Scientist: The target is a cyanovirin-N domain-containing protein from Fusarium: MRFAITLLPFILPALATDHKACDCQINNGKGWKYDWQLTFNVCVDNYQQTAEYDNGAGRCIANPHVRLDGDRFYDNCKELAQKGWYPVVNGAIDTTQPKIYARQGGSGCYN

The starting antibody Fv, numbered sequentially along each chain, is: VH: QITLKESGPTLVKPTQTLTLTCTFSGFSLSTTHVMVSWIRQPPGKALEWLASISGSDNKYYNPSLKSRLTVTKDTSKNQVVLTMTNMDPVDTATYYCARLYYYYFDYWGQGTLVTVSS VL: DIQMTQSPSSLSTSVGDRVTITCRASQDIDDDLAWYQQKPGKAPKLLIYDATSLQSGVASRFSGSGSGTDFTFTISSLQPEDVATYFCQQTLDPSYTFGQGTKLEIK

Computed backbone of the complex, before any changes:
């Protein structure tokens, strides 16, 4: 788990669009940090048939034969952080709970 | 325990359509990051991936063979079916079904040799 | 497609010897590589994933190393039951290309 996120979220031309896994990060003025519930929400809502949230890794992991577009994943995390996301209760998004918000949203992606 | 088994004809004539069935047990296609895949191996040659299918009915094909391949499933029977059209003697191979777990083929059937000849 | 080239194509050594097999990818695949064992007349068996990780239930004499384009599979002390063909597979590209294999025999 050390050095899993060694680069700031940005696109390298050779690897920009073909990642096996991504997660969401938030920044509320104290630096960027991983947020598992934002990651879960994005994975379940935006990647229903192309990826699944892996509890062990804490990441949205692409299904076999699929890869995740890093730019799109970044935009999904950013957009949902601004709109607000719901807590995860008993392995599911619980829309009966109040929304959570962040100042900034972003992502990291991995192979 | 996870098992997969291939069934179907062992001899096919050129131009005919091959239909193979994989019957599996010990896991569900609803399992996350799991697919059932078809891989073939011509005698003395490398393995070649043919097709994969998920529990959500997502289907993936080797691009060089895509026009000849169809993969389907029957969830009630724990079966996956491969159809390959216009068989040719070069398609003579052992055909395996295997579980694709994440990105690796971790459990394989015993394989079935399919011979294509007049 | 990413091509996988193995070397040597065949190998004959003695029980107890250290065996080394190499695999080269046509492009950088990071650590996205698996090693399989296929005994005569049998289905392949996964030994190593992510270039270096030993699959559950696999003997510790098997190991893998490398990253990028050059990978090595090692048997630290060859046993009689290790007679098989060994092959690599890249797992970066969804086509999952396999190497052509290395046939291992005992003198």
């Amino acid at each position: 788990m050390r050095f899993a996120i060694t680069l700031l979220p940005f696109i390298l031309p050779a690897l920009a669009t073909d990642h096996k896994a991504c997660d969401c990060q938030i920044n509320n003025g104290k630096g960027w940090k991983y947020d598992w519930q934002l990651t879960f929400n994005v994975c379940v809502d935006n990647y229903q048939q192309t990826a699944e949230y892996d509890n062990g890794a804490g990441r949205c992991i692409a299904n076999p034969h699929v890869r995740l577009d890093g730019d799109r994943f970044y935009d999904n995390c950013k957009e949902l952080a601004q709109k607000g996301w719901y807590p995860v209760v008993n392995g599911a998004i619980d829309t009966t709970q109040p929304k959570i918000y962040a100042r900034q949203g972003g992502s990291g992606c991995y192979n | 325990q996870i098992t997969l088994k291939e069934s179907g004809p062992t001899l096919v004539k050129p131009t005919q359509t091959l239909t193979l069935t994989c019957t599996f047990s010990g896991f569900s296609l609803s399992t996350t990051h799991v697919m059932v895949s078809w891989i073939r191996q011509p005698p003395g040659k490398a393995l070649e991936w043919l097709a994969s299918i998920s529990g959500s009915d997502n289907k993936y094909y080797n691009p060089s063979l895509k026009s000849r391949l169809t993969v389907t499933k029957d969830t009630s029977k724990n079966q996956v079916v491969l159809t390959m059209t216009n068989m040719d003697p070069v398609d003579t191979a052992t055909y395996y079904c295997a579980r694709l777990y994440y990105y690796y083929f971790d459990y394989w059937g015993q394989g079935t040799l399919v011979t294509v000849s007049s | 497609d990413i091509q996988m080239t193995q070397s040597p194509s065949s190998l004959s050594t003695s029980v107890g010897d250290r065996v080394t097999i190499t695999c080269r990818a046509s492009q950088d695949i990071d650590d996205d590589l698996a090693w399989y064992q296929q005994k005569p007349g049998k289905a392949p068996k996964l030994l190593i994933y992510d270039a270096t990780s030993l699959q559950s239930g696999v003997a510790s004499r098997f190991s893998g190393s490398g990253s990028g384009t050059d990978f090595t599979f090692t048997i630290s002390s060859l046993q009689p039951e290790d007679v098989a063909t060994y092959f690599c597979q890249q797992t970066l590209d969804p086509s999952y290309t396999f190497g052509q294999g290395t046939k291992l025999e005992i003198k």

Colleague: Every structure and binding outcome here comes from computation rather than experiment.

Scientist: Would a design changing heavy-chain histidine 33 to arginine and tyrosine 103 to threonine outcompete the start?

Colleague: His33 rests against target Glu52 and Ile61. Tyr103 contacts target Lys20 and Pro64 and hydrogen-bonds to the Lys20 and Ala62 backbones. No, it is predicted to lose badly. No reliable pose emerges, but threonine is probably too short to replace tyrosine. The start remains the parent sequence.

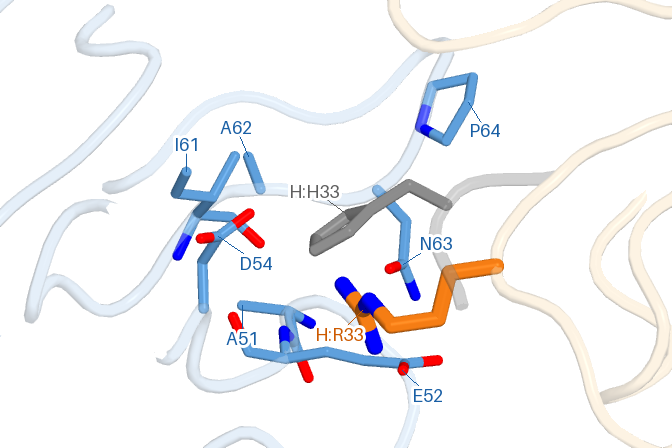
Heavy-chain histidine 33 (gray) to arginine (orange) is overlaid on the parent pose, with target residues including Glu52 and Ile61 in blue. Each close-up shows one of several predicted models, with close polar atoms joined by dashes; the text follows the consensus of the predictions, so the two can differ.

Scientist: What effect do heavy-chain serine 52 to tyrosine and tyrosine 103 to phenylalanine have on affinity?

Colleague: Ser52 hydrogen-bonds to target His65, and Tyr103 to the target backbone. The predicted effect is negative, with an uncertain pose. Phenylalanine lacks the bonding hydroxyl, and tyrosine at 52 may crowd His65; either could be responsible.

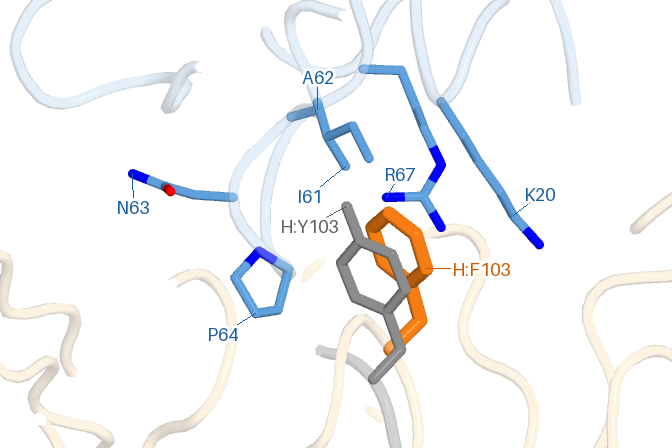
Heavy-chain tyrosine 103 to phenylalanine appears with target Lys20, Ala62 and Pro64.

Scientist: How do heavy-chain histidine 33 to phenylalanine and tyrosine 102 to histidine alter the interaction?

Colleague: Both original residues touch target Ile61, and Tyr102 hydrogen-bonds to target Asp54. The modelled interaction is diminished. The new contacts are unresolved, but the shorter histidine may miss Asp54, while phenylalanine offers nothing polar to target Glu52.

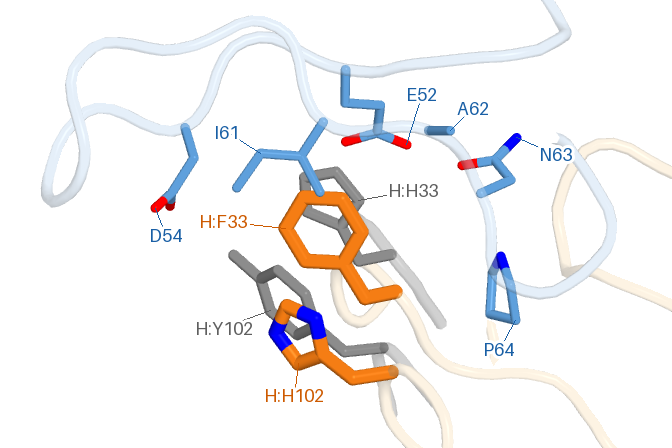
Heavy-chain histidine 33 to phenylalanine and tyrosine 102 to histidine appear with target Glu52, Asp54 and Ile61.

Scientist: Is heavy-chain histidine 33 to isoleucine, with light-chain leucine 92 to glutamine, a downgrade?

Colleague: His33 lies against target Glu52 and Ile61, while Leu92 bonds through its backbone to target Arg67. Yes, a predicted downgrade, without a dependable pose. Glutamine could keep a backbone bond, so suspicion leans toward losing histidine.

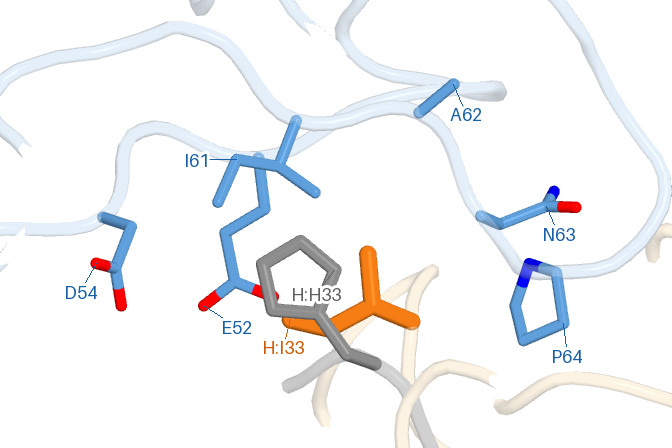
Heavy-chain histidine 33 to isoleucine is shown with target Glu52, Asp54 and Ile61.

Scientist: How would you categorise heavy-chain tyrosine 102 to leucine with light-chain leucine 92 to isoleucine?

Colleague: Tyr102 meets target Asp54 and Ile61, and Leu92 meets target Arg67. The pair is computed to be affinity-reducing. Its placement is unclear, though leucine's inability to hydrogen-bond to Asp54 is a plausible cost.

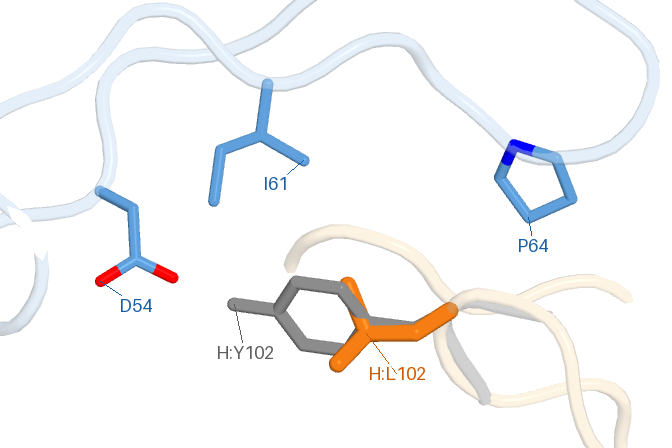
Heavy-chain tyrosine 102 to leucine is overlaid on the parent pose beside target Asp54 and Ile61.

Scientist: Where does heavy-chain methionine 35 to tryptophan, with light-chain threonine 91 to aspartate, stand against the parent sequence?

Colleague: Met35 touches target Pro64 and His65; the Thr91 backbone bonds to target Lys20 and Arg67. This design is predicted to be ahead and becomes the parent sequence. The pose shifts, with Trp35 against target Asn63 and Pro64, and Asp91 forming salt bridges to Lys20 and Arg67. Broader packing and complementary charge may both contribute.

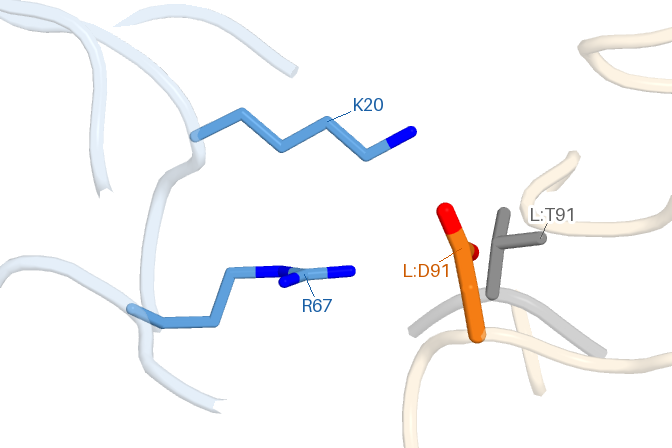
Light-chain threonine 91 to aspartate appears with target Lys20 and Arg67, the old binder overlaid on the new pose.

Scientist: Would heavy-chain tyrosine 60 to histidine plus tyrosine 103 to aspartate outcompete this new parent?

Colleague: Tyr60 bonds to the target's Gln49 backbone and touches Asn63, His65 and Val66; Tyr103 spans target Lys20, Ala62 and Pro64. No, it is expected to lose by a wide margin. There is no trustworthy pose, but both replacements are smaller and probably sacrifice packing.

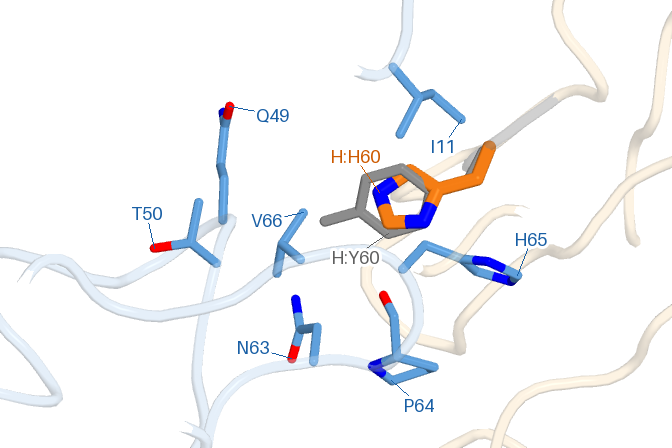
Heavy-chain tyrosine 60 to histidine is overlaid on the parent pose near target Gln49, His65 and Val66.

Scientist: Is the effect of light-chain aspartate 93 to glycine positive, negative or null?

Colleague: Asp93, in CDR-L3, only grazes target Pro13. The predicted effect is positive, so glycine joins the parent sequence. It brushes target Ala14 and His65, while light-chain Leu92 gains contact with target Arg67 and light-chain Asp91 loses its bridge to target Lys20. The benefit may be indirect, with glycine letting the loop settle differently.

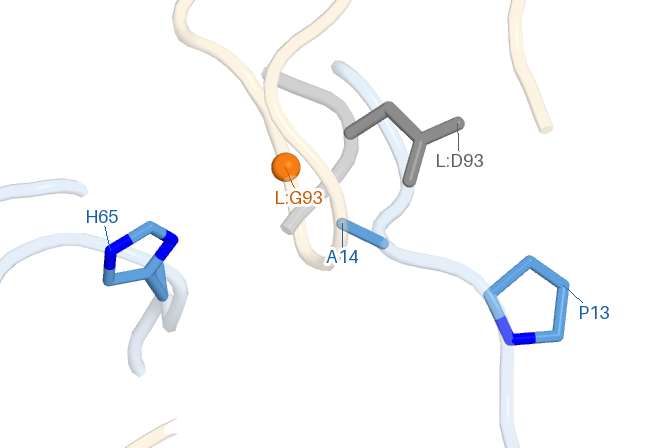
Light-chain aspartate 93 to glycine is shown with target Pro13, Ala14 and His65.

Scientist: How does the interaction respond to heavy-chain histidine 33 to asparagine and tyrosine 103 to threonine?

Colleague: His33 now bonds to target Glu52 and Asp54 and touches Ile61; Tyr103 covers target Lys20, Ala62 and Pro64. The computed interaction is greatly diminished, leaving the geometry uncertain. Small polar residues probably cannot fill the space of these rings.

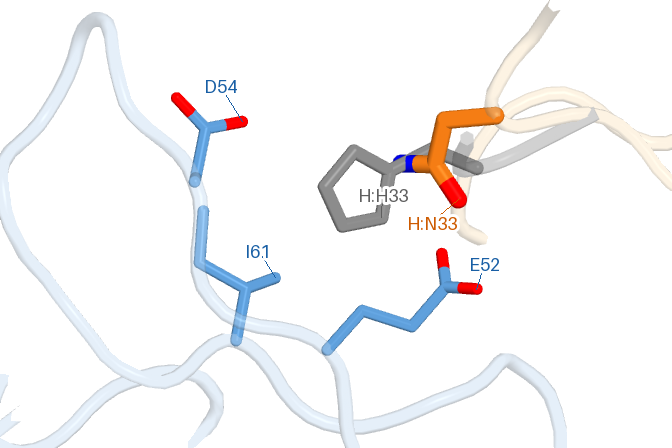
Heavy-chain histidine 33 to asparagine is overlaid on the parent pose beside target Glu52, Asp54 and Ile61.

Scientist: Should heavy-chain tyrosine 103 to proline, with light-chain tyrosine 96 to serine, count as a downgrade?

Colleague: Tyr103 bonds to the backbone of target Ala62, and Tyr96 to that of His65, each also lying against its partner. Yes, a large predicted downgrade. No pose is convincing, but neither replacement is likely to reproduce that combination of packing and bonding.

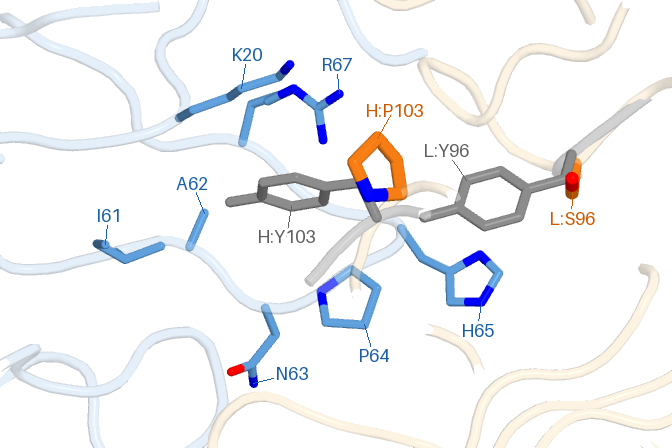
Heavy-chain tyrosine 103 to proline and light-chain tyrosine 96 to serine are overlaid on the parent pose near target Ala62, Pro64 and His65.

Scientist: Which category fits heavy-chain serine 52 to threonine with light-chain aspartate 28 to arginine?

Colleague: Ser52 bonds to target His65, while Asp28 scarcely reaches target Ala16. The prediction is strongly affinity-reducing, with no settled pose. Threonine's extra methyl might crowd His65, or arginine might make the light chain less attractive to target Lys20 and Arg67.

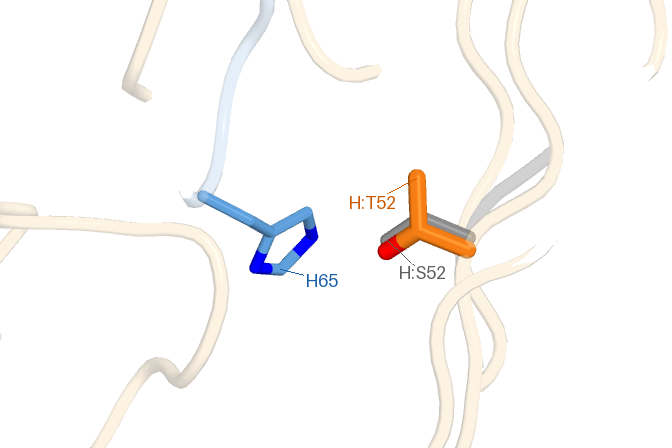
Heavy-chain serine 52 to threonine is overlaid on the parent pose beside target His65.

Scientist: Would heavy-chain tyrosine 102 to glutamine and tyrosine 103 to threonine beat the parent sequence?

Colleague: These CDR-H3 neighbours bond to target Asp54 and Ala62 and cover Ile61 and Pro64. No, the design is predicted to lose heavily. Its contacts cannot be assigned, but removing both rings probably strips away much of the loop's contact surface.

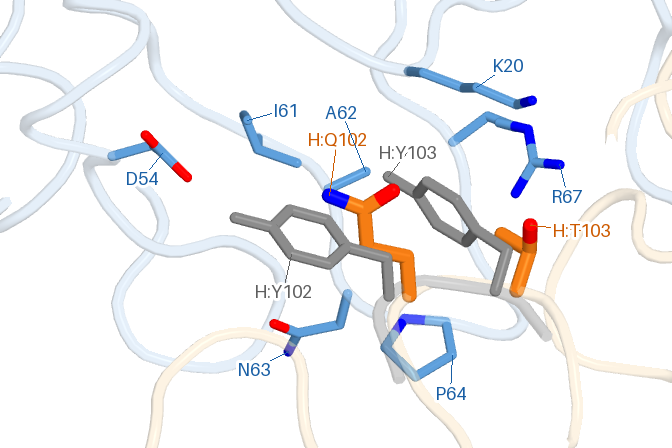
Heavy-chain tyrosine 102 to glutamine and tyrosine 103 to threonine are overlaid on the parent pose near target Asp54, Ile61 and Pro64.

Scientist: What is the effect of heavy-chain threonine 32 to asparagine on affinity?

Colleague: Thr32, in CDR-H1, leans on target Glu52. The predicted effect is essentially null, so the parent sequence stays. Asn32 bonds to the target's Tyr53 backbone, while light-chain Leu92 loses its packing against target Arg67. The gain and loss may cancel.

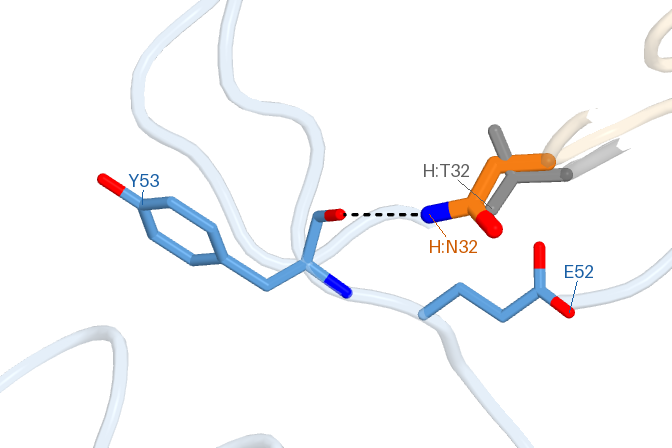
Heavy-chain threonine 32 to asparagine appears with target Glu52 and Tyr53.

Scientist: How does returning heavy-chain tryptophan 35 to methionine alter the interaction?

Colleague: Trp35 sits against target Asn63 and Pro64. The modelled interaction is diminished. Methionine still reaches target Pro64 and His65, but probably fills the space less well. This isolated change supports keeping tryptophan on its own merits.

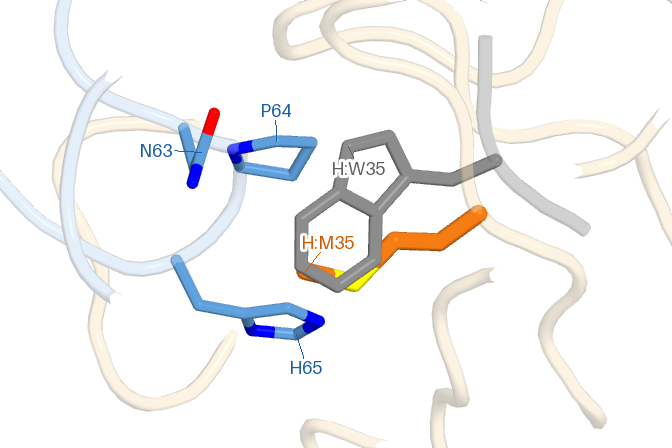
Heavy-chain tryptophan 35 to methionine is shown with target Asn63, Pro64 and His65.

Scientist: Is heavy-chain tyrosine 61 to proline a downgrade?

Colleague: Tyr61, in CDR-H2, has no consistent target contact. Yes, a severe predicted downgrade. Proline has none either, but the pose shifts and heavy-chain His33 loses its bond to target Asp54. Direct contacts don't explain this; proline may distort the backbone supporting neighbouring Tyr60.

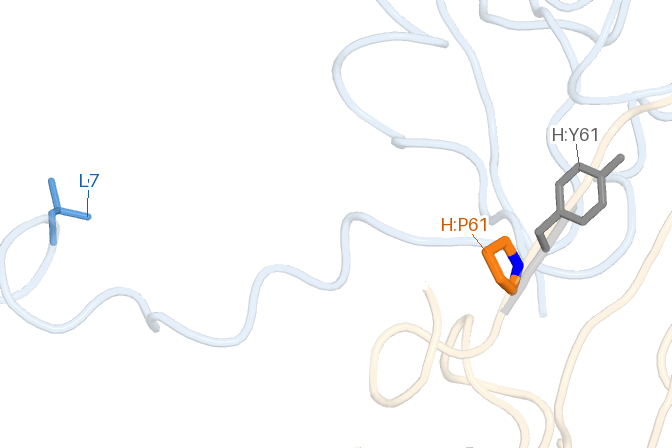
Heavy-chain tyrosine 61 to proline appears with target Leu7.

Scientist: How would you classify light-chain aspartate 28 to valine with aspartate 32 to valine?

Colleague: Asp28 skims target Ala16, and Asp32 forms salt bridges with target Lys20 and Arg67. The design is computed to be about affinity-neutral and isn't kept. Val32 rests against Lys20, while light-chain Asp30 and Asp31 pick up bridges to Arg67 and Lys20 respectively, suggesting that neighbouring acids compensate. Heavy-chain Ser52 also loses contact with target His65, so that bond may be dispensable.

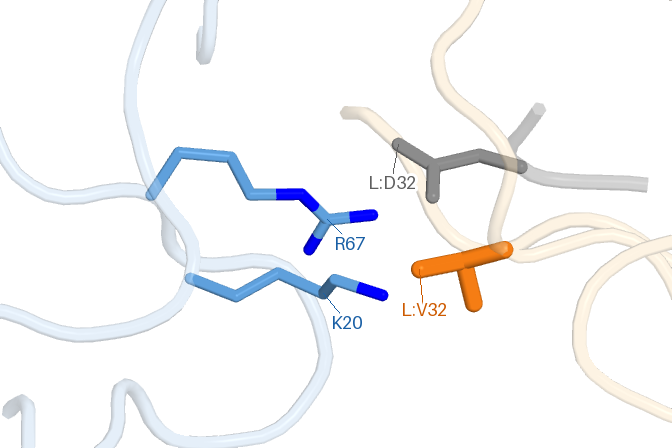
Light-chain aspartate 32 to valine is shown with target Lys20 and Arg67.

Scientist: Where do heavy-chain threonine 31 to serine and threonine 32 to asparagine place a design relative to the parent sequence?

Colleague: Thr31 makes no lasting target contact, and Thr32 touches target Glu52. The design is predicted to be ahead, and both changes are kept. Ser31 and Asn32 each hydrogen-bond to Glu52, while heavy-chain His33 trades its bonds to target Glu52 and Asp54 for one to the Ile61 backbone. Asparagine alone looks neutral, so serine appears to matter, either by itself or by helping its neighbour engage Glu52.

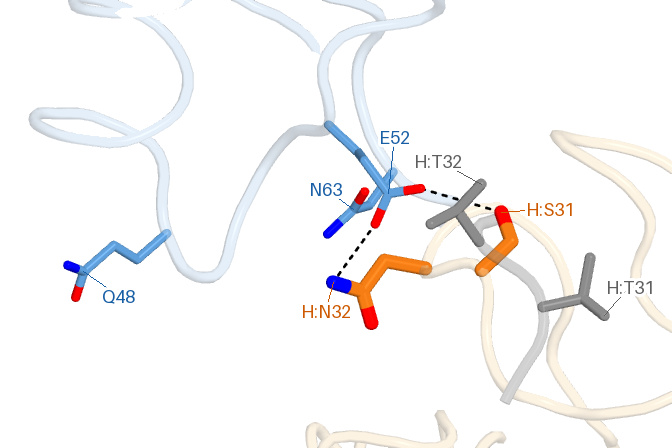
Heavy-chain threonine 31 to serine and threonine 32 to asparagine appear with target Gln48, Glu52 and Asn63, the old binder overlaid on the new pose.

Scientist: Which design is best overall?

Colleague: That last one, which is predicted to bind far better than the start and has a confidently modelled interface. It carries heavy-chain Ser31, Asn32 and Trp35 with light-chain Asp91 and Gly93: VH: QITLKESGPTLVKPTQTLTLTCTFSGFSLSSNHVWVSWIRQPPGKALEWLASISGSDNKYYNPSLKSRLTVTKDTSKNQVVLTMTNMDPVDTATYYCARLYYYYFDYWGQGTLVTVSS VL: DIQMTQSPSSLSTSVGDRVTITCRASQDIDDDLAWYQQKPGKAPKLLIYDATSLQSGVASRFSGSGSGTDFTFTISSLQPEDVATYFCQQDLGPSYTFGQGTKLEIK

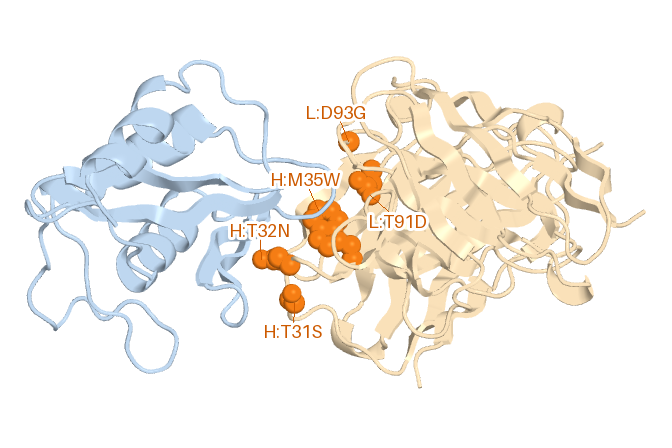
The final complex shows the target in pale blue and the binder in pale orange, with side chains that differ from the start as orange spheres.

Scientist: What does this target want from a binder?

Colleague: The predictions favor aromatic side chains around the target's stretch from Ile61 to Val66: heavy-chain Trp35, Trp49, Tyr60, Tyr102 and Tyr103, plus light-chain Tyr96. Tyrosine seems especially suitable where it can both pack and hydrogen-bond. Near target Glu52, they favor small hydrogen-bond donors at heavy-chain 31 and 32, with His33 retained. Target Lys20 and Arg67 pair with a cluster of light-chain aspartates at 31, 32, 50 and 91, though Asp32 looks replaceable, and glycine is preferred to aspartate at light-chain 93.

They argue against proline at heavy-chain 61 and, on that same chain, against shrinking Tyr102 or Tyr103, replacing His33 or enlarging Ser52. Apart from the proline, those warnings rest on paired changes, so each position's share remains uncertain.